# Changes to a minibinder against a FeoA-like domain protein

The target is a ferrous iron transporter FeoA-like domain-containing protein from Planctomycetota.

Target sequence: MNGTGDGTRIPLTQLLRGQRAVIDAESLTTLSEADRGLLRAMGVHESCELKVCKAGAPCIIEVERTRVGLCGSVASKVLVKPCDGCPAA

Starting binder: SSKYKVFRIKPNFSPEERERIIRRIRNVLRLKEEDPNDYIIHMTPDNTLFVLSSFSGFSKEELKDALKFMKGEKVEEVSPEEFFELLNN

Predicted complex (target, then binder):
Amino acid sequence: MNGTGDGTRIPLTQLLRGQRAVIDAESLTTLSEADRGLLRAMGVHESCELKVCKAGAPCIIEVERTRVGLCGSVASKVLVKPCDGCPAA
Amino acid sequence: SSKYKVFRIKPNFSPEERERIIRRIRNVLRLKEEDPNDYIIHMTPDNTLFVLSSFSGFSKEELKDALKFMKGEKVEEVSPEEFFELLNN
């Protein structure tokens, strides 16, 4: 475990199956209005916790009790802070 | 028998209609109180929408009713295998 995870942000498409992460709110502000609207409609919003069900592009994530698929052109623009080292409870 | 149903909705809708459609479908799924692991909502880059649901999820008729405000939409049931192959390519 490292103590520098606070600054680590990676594209959503780089998470592996089973990993958990939190959406980086700053990354959402750089998206187009259309992309933000799509994400919002799917329940993907700032500070949202997610779990990767299928890695890659397209990816499938679980968010707010719904599994959603995101194509690579959208998912690669969403940055997340992985929390694999976070306590389970 | 079959664990999943997959519906494909071919788009004749604008980006704004895209958001409305996704919110409408997500709301219907929430109202049915289905296990979130039993359904997936996925939008392809060409704006084709796929909805995977469990056997107890919403029917083709319910999906058509949820989308009746749109003109020219086509709702087709497709095989779950074809959908999962799409996600892996």
């Amino acid at each position: 475990m490292n103590g520098t995870g606070d600054g680590t942000r990676i594209p959503l498409t780089q998470l592996l199956r089973g990993q958990r992460a939190v959406i980086d709110a700053e990354s959402l502000t750089t998206l187009s209005e259309a992309d933000r609207g799509l994400l919002r409609a799917m329940g993907v919003h700032e500070s949202c916790e997610l779990k990767v069900c299928k890695a890659g592009a397209p990816c499938i994530i679980e968010v707010e009790r719904t599994r959603v698929g995101l194509c690579g052109s959208v998912a690669s623009k969403v940055l997340v802070k992985p929390c694999d080292g976070c306590p389970a409870a | 028998s079959s664990k999943y149903k997959v519906f494909r909705i071919k788009p004749n809708f604008s980006p704004e209609e895209r958001e409305r459609i996704i919110r409408r479908i997500r709301n219907v799924l929430r109202l049915k109180e289905e296990d979130p692991n039993d359904y997936i909502i996925h939008m392809t880059p060409d704006n084709t929408l796929f909805v995977l649901s469990s056997f107890s999820g919403f029917s083709k008729e319910e999906l058509k009713d949820a989308l009746k405000f749109m003109k020219g939409e086509k709702v087709e049931e497709v095989s779950p295998e074809e959908f999962f192959e799409l996600l892996n390519n």

All structures and binding effects described here are computed, and none has been measured.

## R18I

Binder Arg18, in the first helix, hydrogen-bonds to the backbone of target Ala34 and rests against Leu38. Isoleucine here is predicted to weaken binding. The variant has no reliable docked position, possibly because the shorter, nonpolar side chain cannot supply that bond.

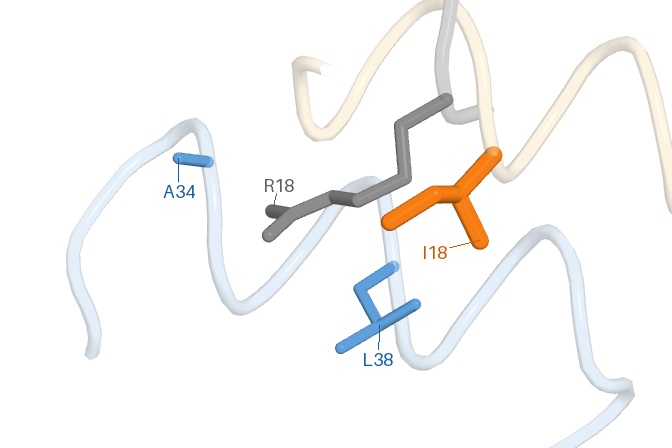
R18I overlaid on the baseline pose near target Ala34 and Leu38, with the old side chain gray, the new one orange and target residues blue. In every panel, a dashed line is a polar contact in that particular model; the text follows the consensus of the predictions, so the two can differ.

## I40W and I41T

In the binder's second strand, Ile40 lies against target Arg67, and Ile41 forms backbone hydrogen bonds with Arg67 and Gly69. Together, the changes are predicted to weaken binding. Docking becomes uncertain. Tryptophan's bulk or threonine's polarity could disturb the strand pairing, but their effects are not separated.

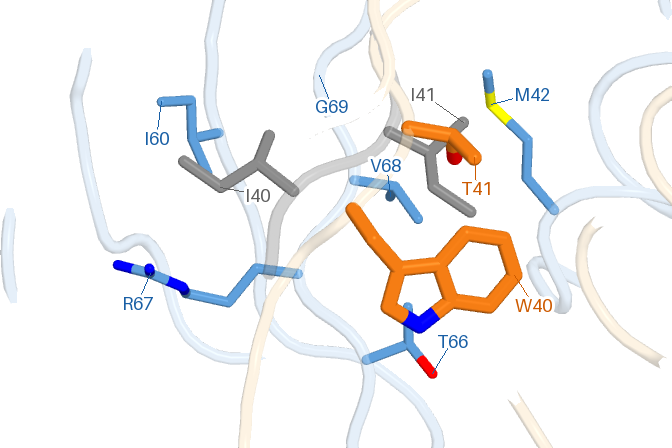
I40W and I41T overlaid on the baseline pose near target Ile60, Arg67 and Gly69.

## E19Q

Glu19, in the binder's first helix, touches target Gly37. Weaker binding is predicted with glutamine. No dependable pose emerges, and the original contact does not explain why removing the charge matters.

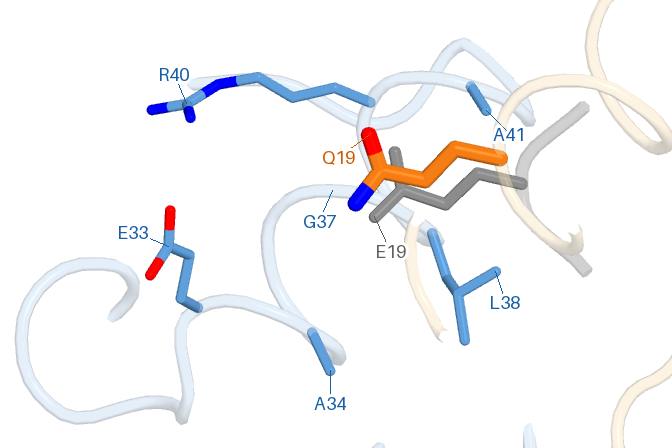
E19Q beside target Gly37, Leu38 and Ala41.

## P45E

Binder Pro45 sits in a loop against target Cys71. Glutamate is predicted to strengthen binding greatly, and this variant becomes the baseline. Glu45 keeps the Cys71 contact and hydrogen-bonds to the backbone and side chain of target Ser73. Its carboxylate probably anchors the start of that helix, as proline cannot. Binder Met43 also gains backbone pairing with target Gly69, and binder Pro15 reaches target Ala34.

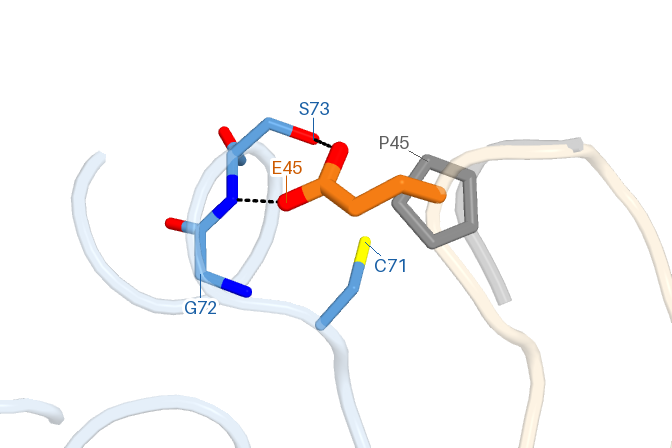
P45E beside target Cys71, Gly72 and Ser73.

## I40D and G72E

Binder Ile40 now contacts target Ile60 and Arg67, while binder Gly72, in a loop, has no lasting target contact. The pair is predicted to weaken binding sharply. The variant cannot be placed with confidence. A charge against target Ile60 may be costly, although replacing the flexible glycine could also contribute.

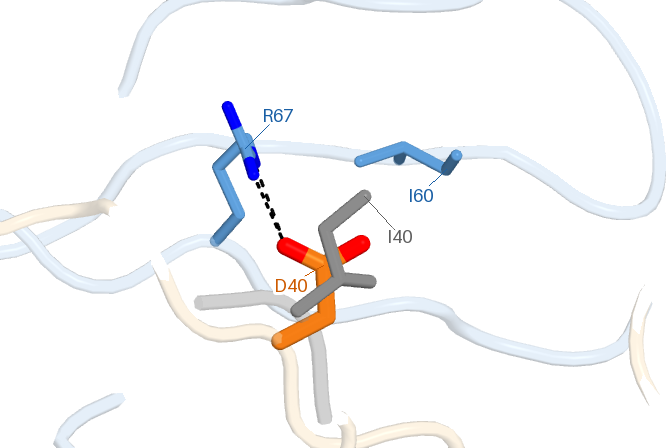
I40D beside target Ile60 and Arg67.

## R23E

Arg23, in the binder's first helix, leans on target Ala41. Reversing its charge is predicted to weaken binding severely. No trustworthy pose remains. The contacts do not explain this, since nearby target Arg40 might have been expected to welcome an acid.

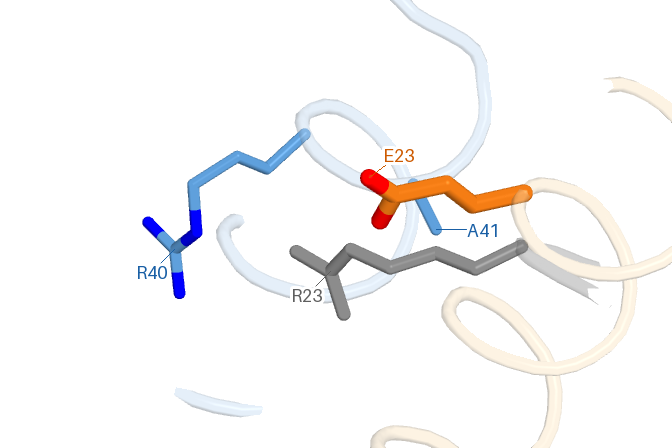
R23E overlaid on the baseline pose near target Arg40 and Ala41.

## N47R

Asn47, in the binder's third strand, makes no consistent target contact. Arginine is predicted to strengthen binding and is carried forward. It forms a salt bridge with target Asp35 and a hydrogen bond with Ser73, so its length and positive charge likely let it reach partners that asparagine misses.

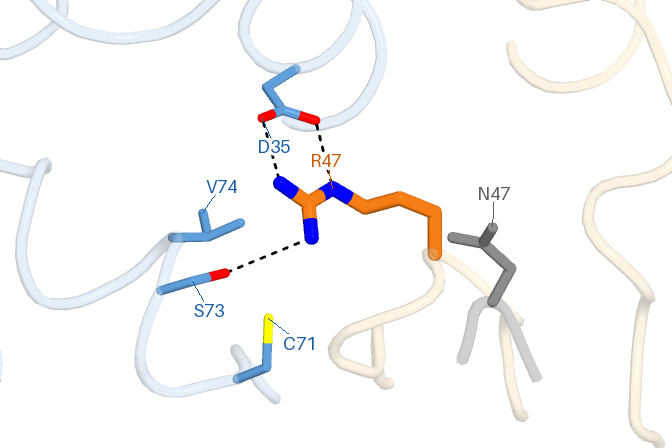
N47R beside target Asp35 and Ser73.

## E45P and R47H

Binder Glu45 touches target Cys71 and hydrogen-bonds to Gly72 and Ser73, while binder Arg47 engages target Asp35 and Ser73. Predicted binding is far weaker with both replaced. Pro45 retains only the Cys71 contact. His47 touches target Leu38 and hydrogen-bonds to Asp35, but the salt bridge is gone. Losing the bonds to Ser73 from both positions probably matters, though neither change's share is known.

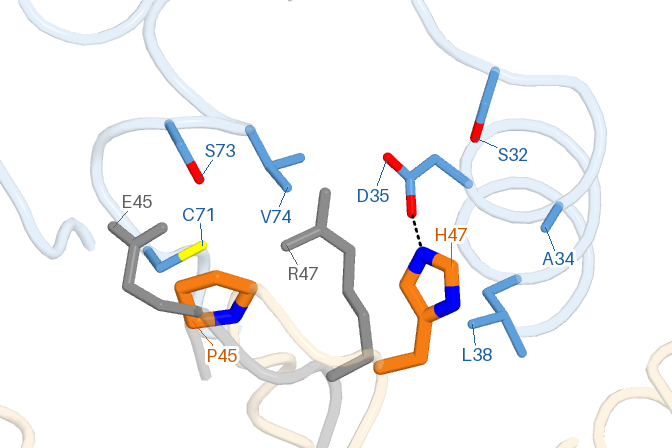
E45P and R47H beside target Asp35, Leu38, Cys71 and Ser73.

## Y39V

Tyr39, in the binder's second strand, rests on target Thr66 and hydrogen-bonds to the backbone of Arg65. Valine is predicted to weaken binding. It only grazes target Arg67, and hydrogen bonds from binder Arg26 to target Glu64 and binder Arg47 to target Ser73 disappear. In this baseline, the remaining interface apparently cannot make up for tyrosine's contacts.

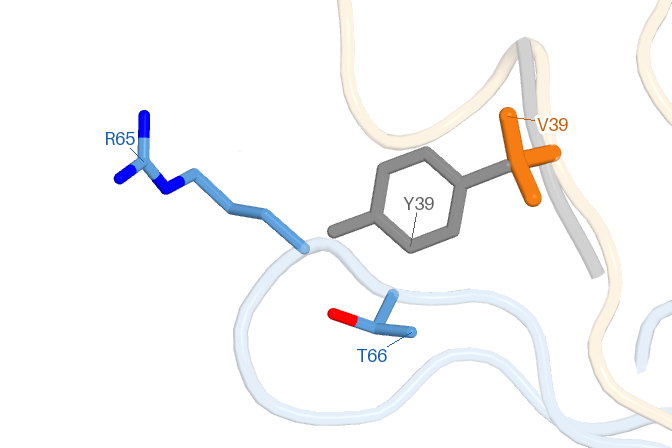
Y39V beside target Arg65 and Thr66.

## Y39I

Isoleucine next replaces the same Tyr39, which contacts target Arg65 and Thr66. This change is predicted to weaken binding as well. Ile39 scarcely reaches target Arg67. The same two hydrogen bonds vanish, along with one from binder His42 to target Gly69, and a new salt bridge from binder Arg26 to target Glu64 seems not to compensate.

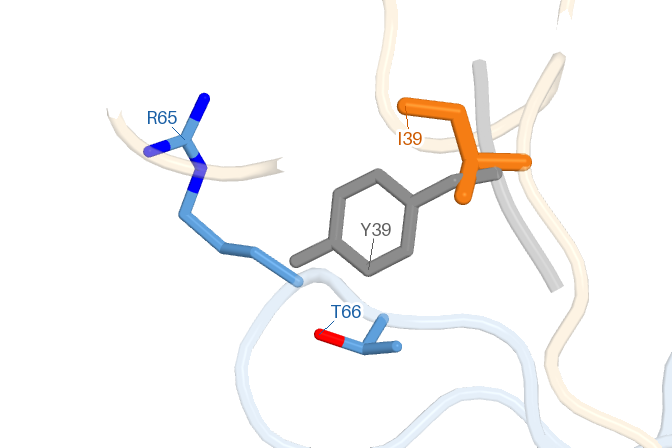
Y39I beside target Arg65 and Thr66.

## R23K

Binder Arg23, against target Ala41, is changed to lysine. Predicted binding is essentially unchanged, and the baseline stays. Lys23 preserves the contact, though some others lapse elsewhere. Given the glutamate result, positive charge may matter more here than the particular basic residue.

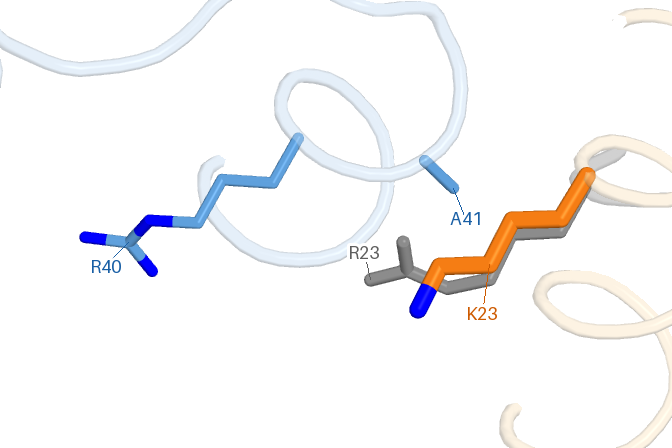
R23K beside target Arg40 and Ala41.

## E19I and I40L

Binder Glu19 now lies against target Gly37, Leu38 and Ala41, and binder Ile40 against target Arg67. The combination is predicted to strengthen binding and becomes the baseline. Ile19 covers the same nonpolar patch, which plausibly suits it better than a charged residue. Leu40 contacts target Ile60 and Val68 as well as Arg67. Binder Leu49 gains contact with target Met42, while binder Arg26 trades its hydrogen bonds for one to the target Ala41 backbone. Either change could be responsible.

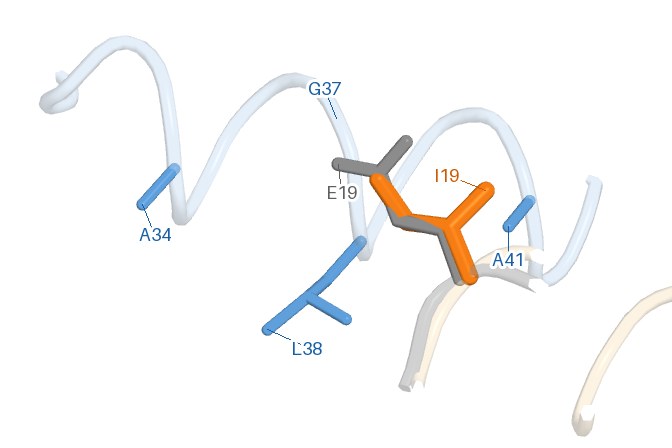
E19I beside target Gly37, Leu38 and Ala41.

## E33V

Glu33, in a binder loop, only brushes target Arg65. Valine leaves predicted binding about the same and is not kept. Its contact is equally marginal, which likely explains the indifference, although binder Arg26 shifts its hydrogen bonds back to target Met42, Glu64 and Thr66.

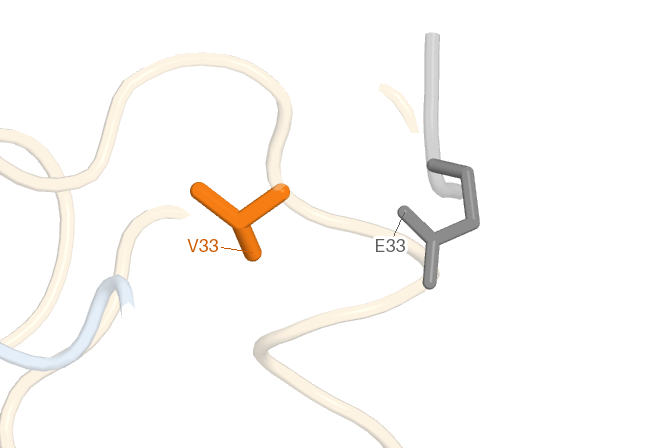
E33V with the old binder overlaid on the new pose and no target residue close enough to draw.

## Y39V with Ile19 and Leu40 present

In the current baseline, binder Tyr39 touches and hydrogen-bonds to target Thr66. Valine is predicted to strengthen binding here, and it is retained. Val39 again makes little contact with target Arg67, while binder Arg26 moves its bonding from target Ala41 to Met42 and Thr66. Similar Arg26 bonds brought no gain with E33V, so the contacts do not fully explain the reversal. The effect evidently depends on Ile19, neighboring Leu40 or both.

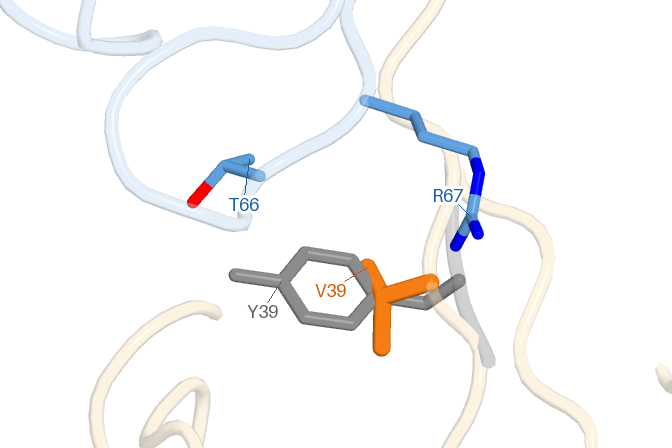
Y39V beside target Thr66 and Arg67.

## R26A

Arg26, in the binder's first helix, lies on target Met42 and hydrogen-bonds to its backbone and to Thr66. Truncation to alanine is predicted to weaken binding. Ala26 has no persistent target contact, presumably because a methyl group supplies neither the reach nor the hydrogen-bond donors.

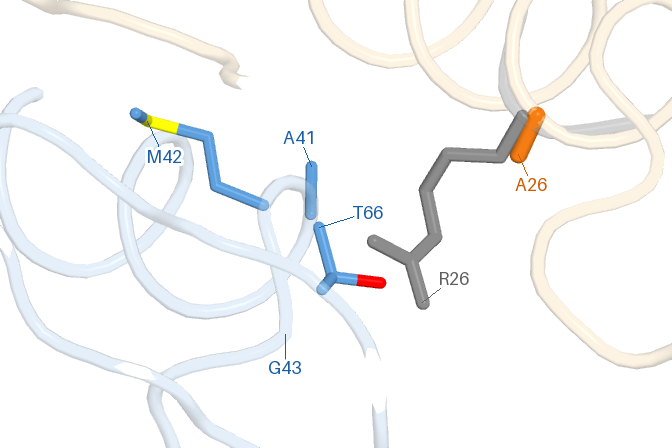
R26A beside target Met42 and Thr66.

## I19W

Binder Ile19 covers target Gly37, Leu38 and Ala41. With tryptophan, the prediction is weaker binding. Trp19 touches the same residues, so the contacts alone give no reason, but the large ring may fit this helix surface less well.

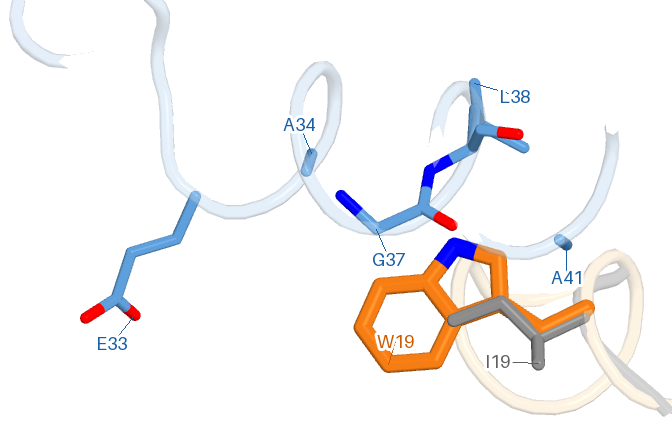
I19W beside target Gly37, Leu38 and Ala41.

## P15V, R18K and L86V

In the binder's first helix, Pro15 touches target Ala34 and Arg18 touches target Leu38. Leu86, in its third helix, has no regular target contact. The changes together are predicted to strengthen binding and are kept. Val15 contacts both Ala34 and Leu38, Lys18 only skims Leu38, and Val86 stays off the interface. Hydrogen bonds from binder Arg26 to target Thr66 and binder Arg47 to target Ser73 are lost. Broader nonpolar coverage by Val15 is a plausible cause, but no variant isolates it.

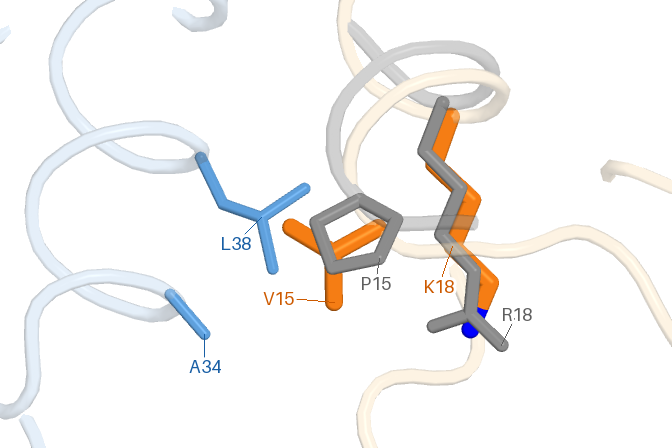
P15V and R18K beside target Ala34 and Leu38.

## Final design

The best design carries P15V, R18K, E19I, Y39V, I40L, P45E, N47R and L86V. It is predicted to bind far more strongly than the starting binder, with a confidently modelled interface.

Final binder: SSKYKVFRIKPNFSVEEKIRIIRRIRNVLRLKEEDPNDVLIHMTEDRTLFVLSSFSGFSKEELKDALKFMKGEKVEEVSPEEFFEVLNN

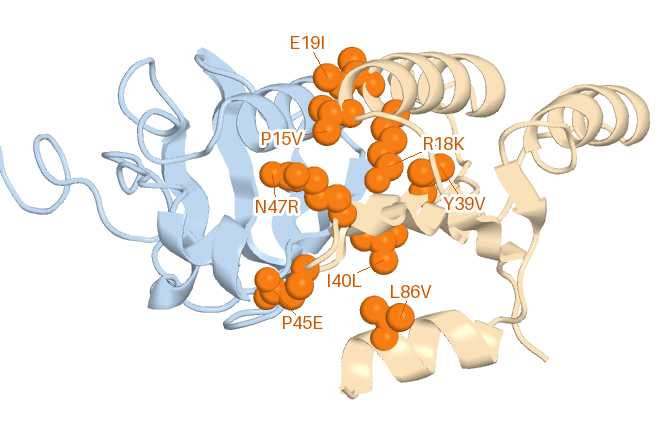
The final complex, with the target pale blue, the binder pale orange and side chains that differ from the start as orange spheres.

## What the target wants from a binder

The predictions favor a binder strand that pairs with the target backbone at Arg67, Gly69 and Cys71, here through binder Val39, Ile41 and Met43. Between them, Leu40 offers a moderately sized nonpolar side chain to target Ile60 and Val68. The target helix bearing Ala34, Leu38, Ala41 and Met42 is covered by aliphatic binder residues, including Val15, Ile19 and Ile22.

Long polar side chains are favored around this core. Binder Glu45 bonds to target Gly72 and Ser73, and its introduction gives the largest predicted gain. Binder Arg47 pairs with target Asp35, and binder Arg26 reaches the target Met42 backbone. Binder positions 18 and 23 fare best with basic residues among those tried.

On the binder, the predictions argue against isoleucine at 18, glutamine or tryptophan at 19, glutamate at 23, alanine at 26 and a return to proline at 45. Tryptophan and aspartate at 40 are suspect, though each is tested only alongside another change. Position 39 depends on context, with valine favored only once Ile19 and Leu40 are in place.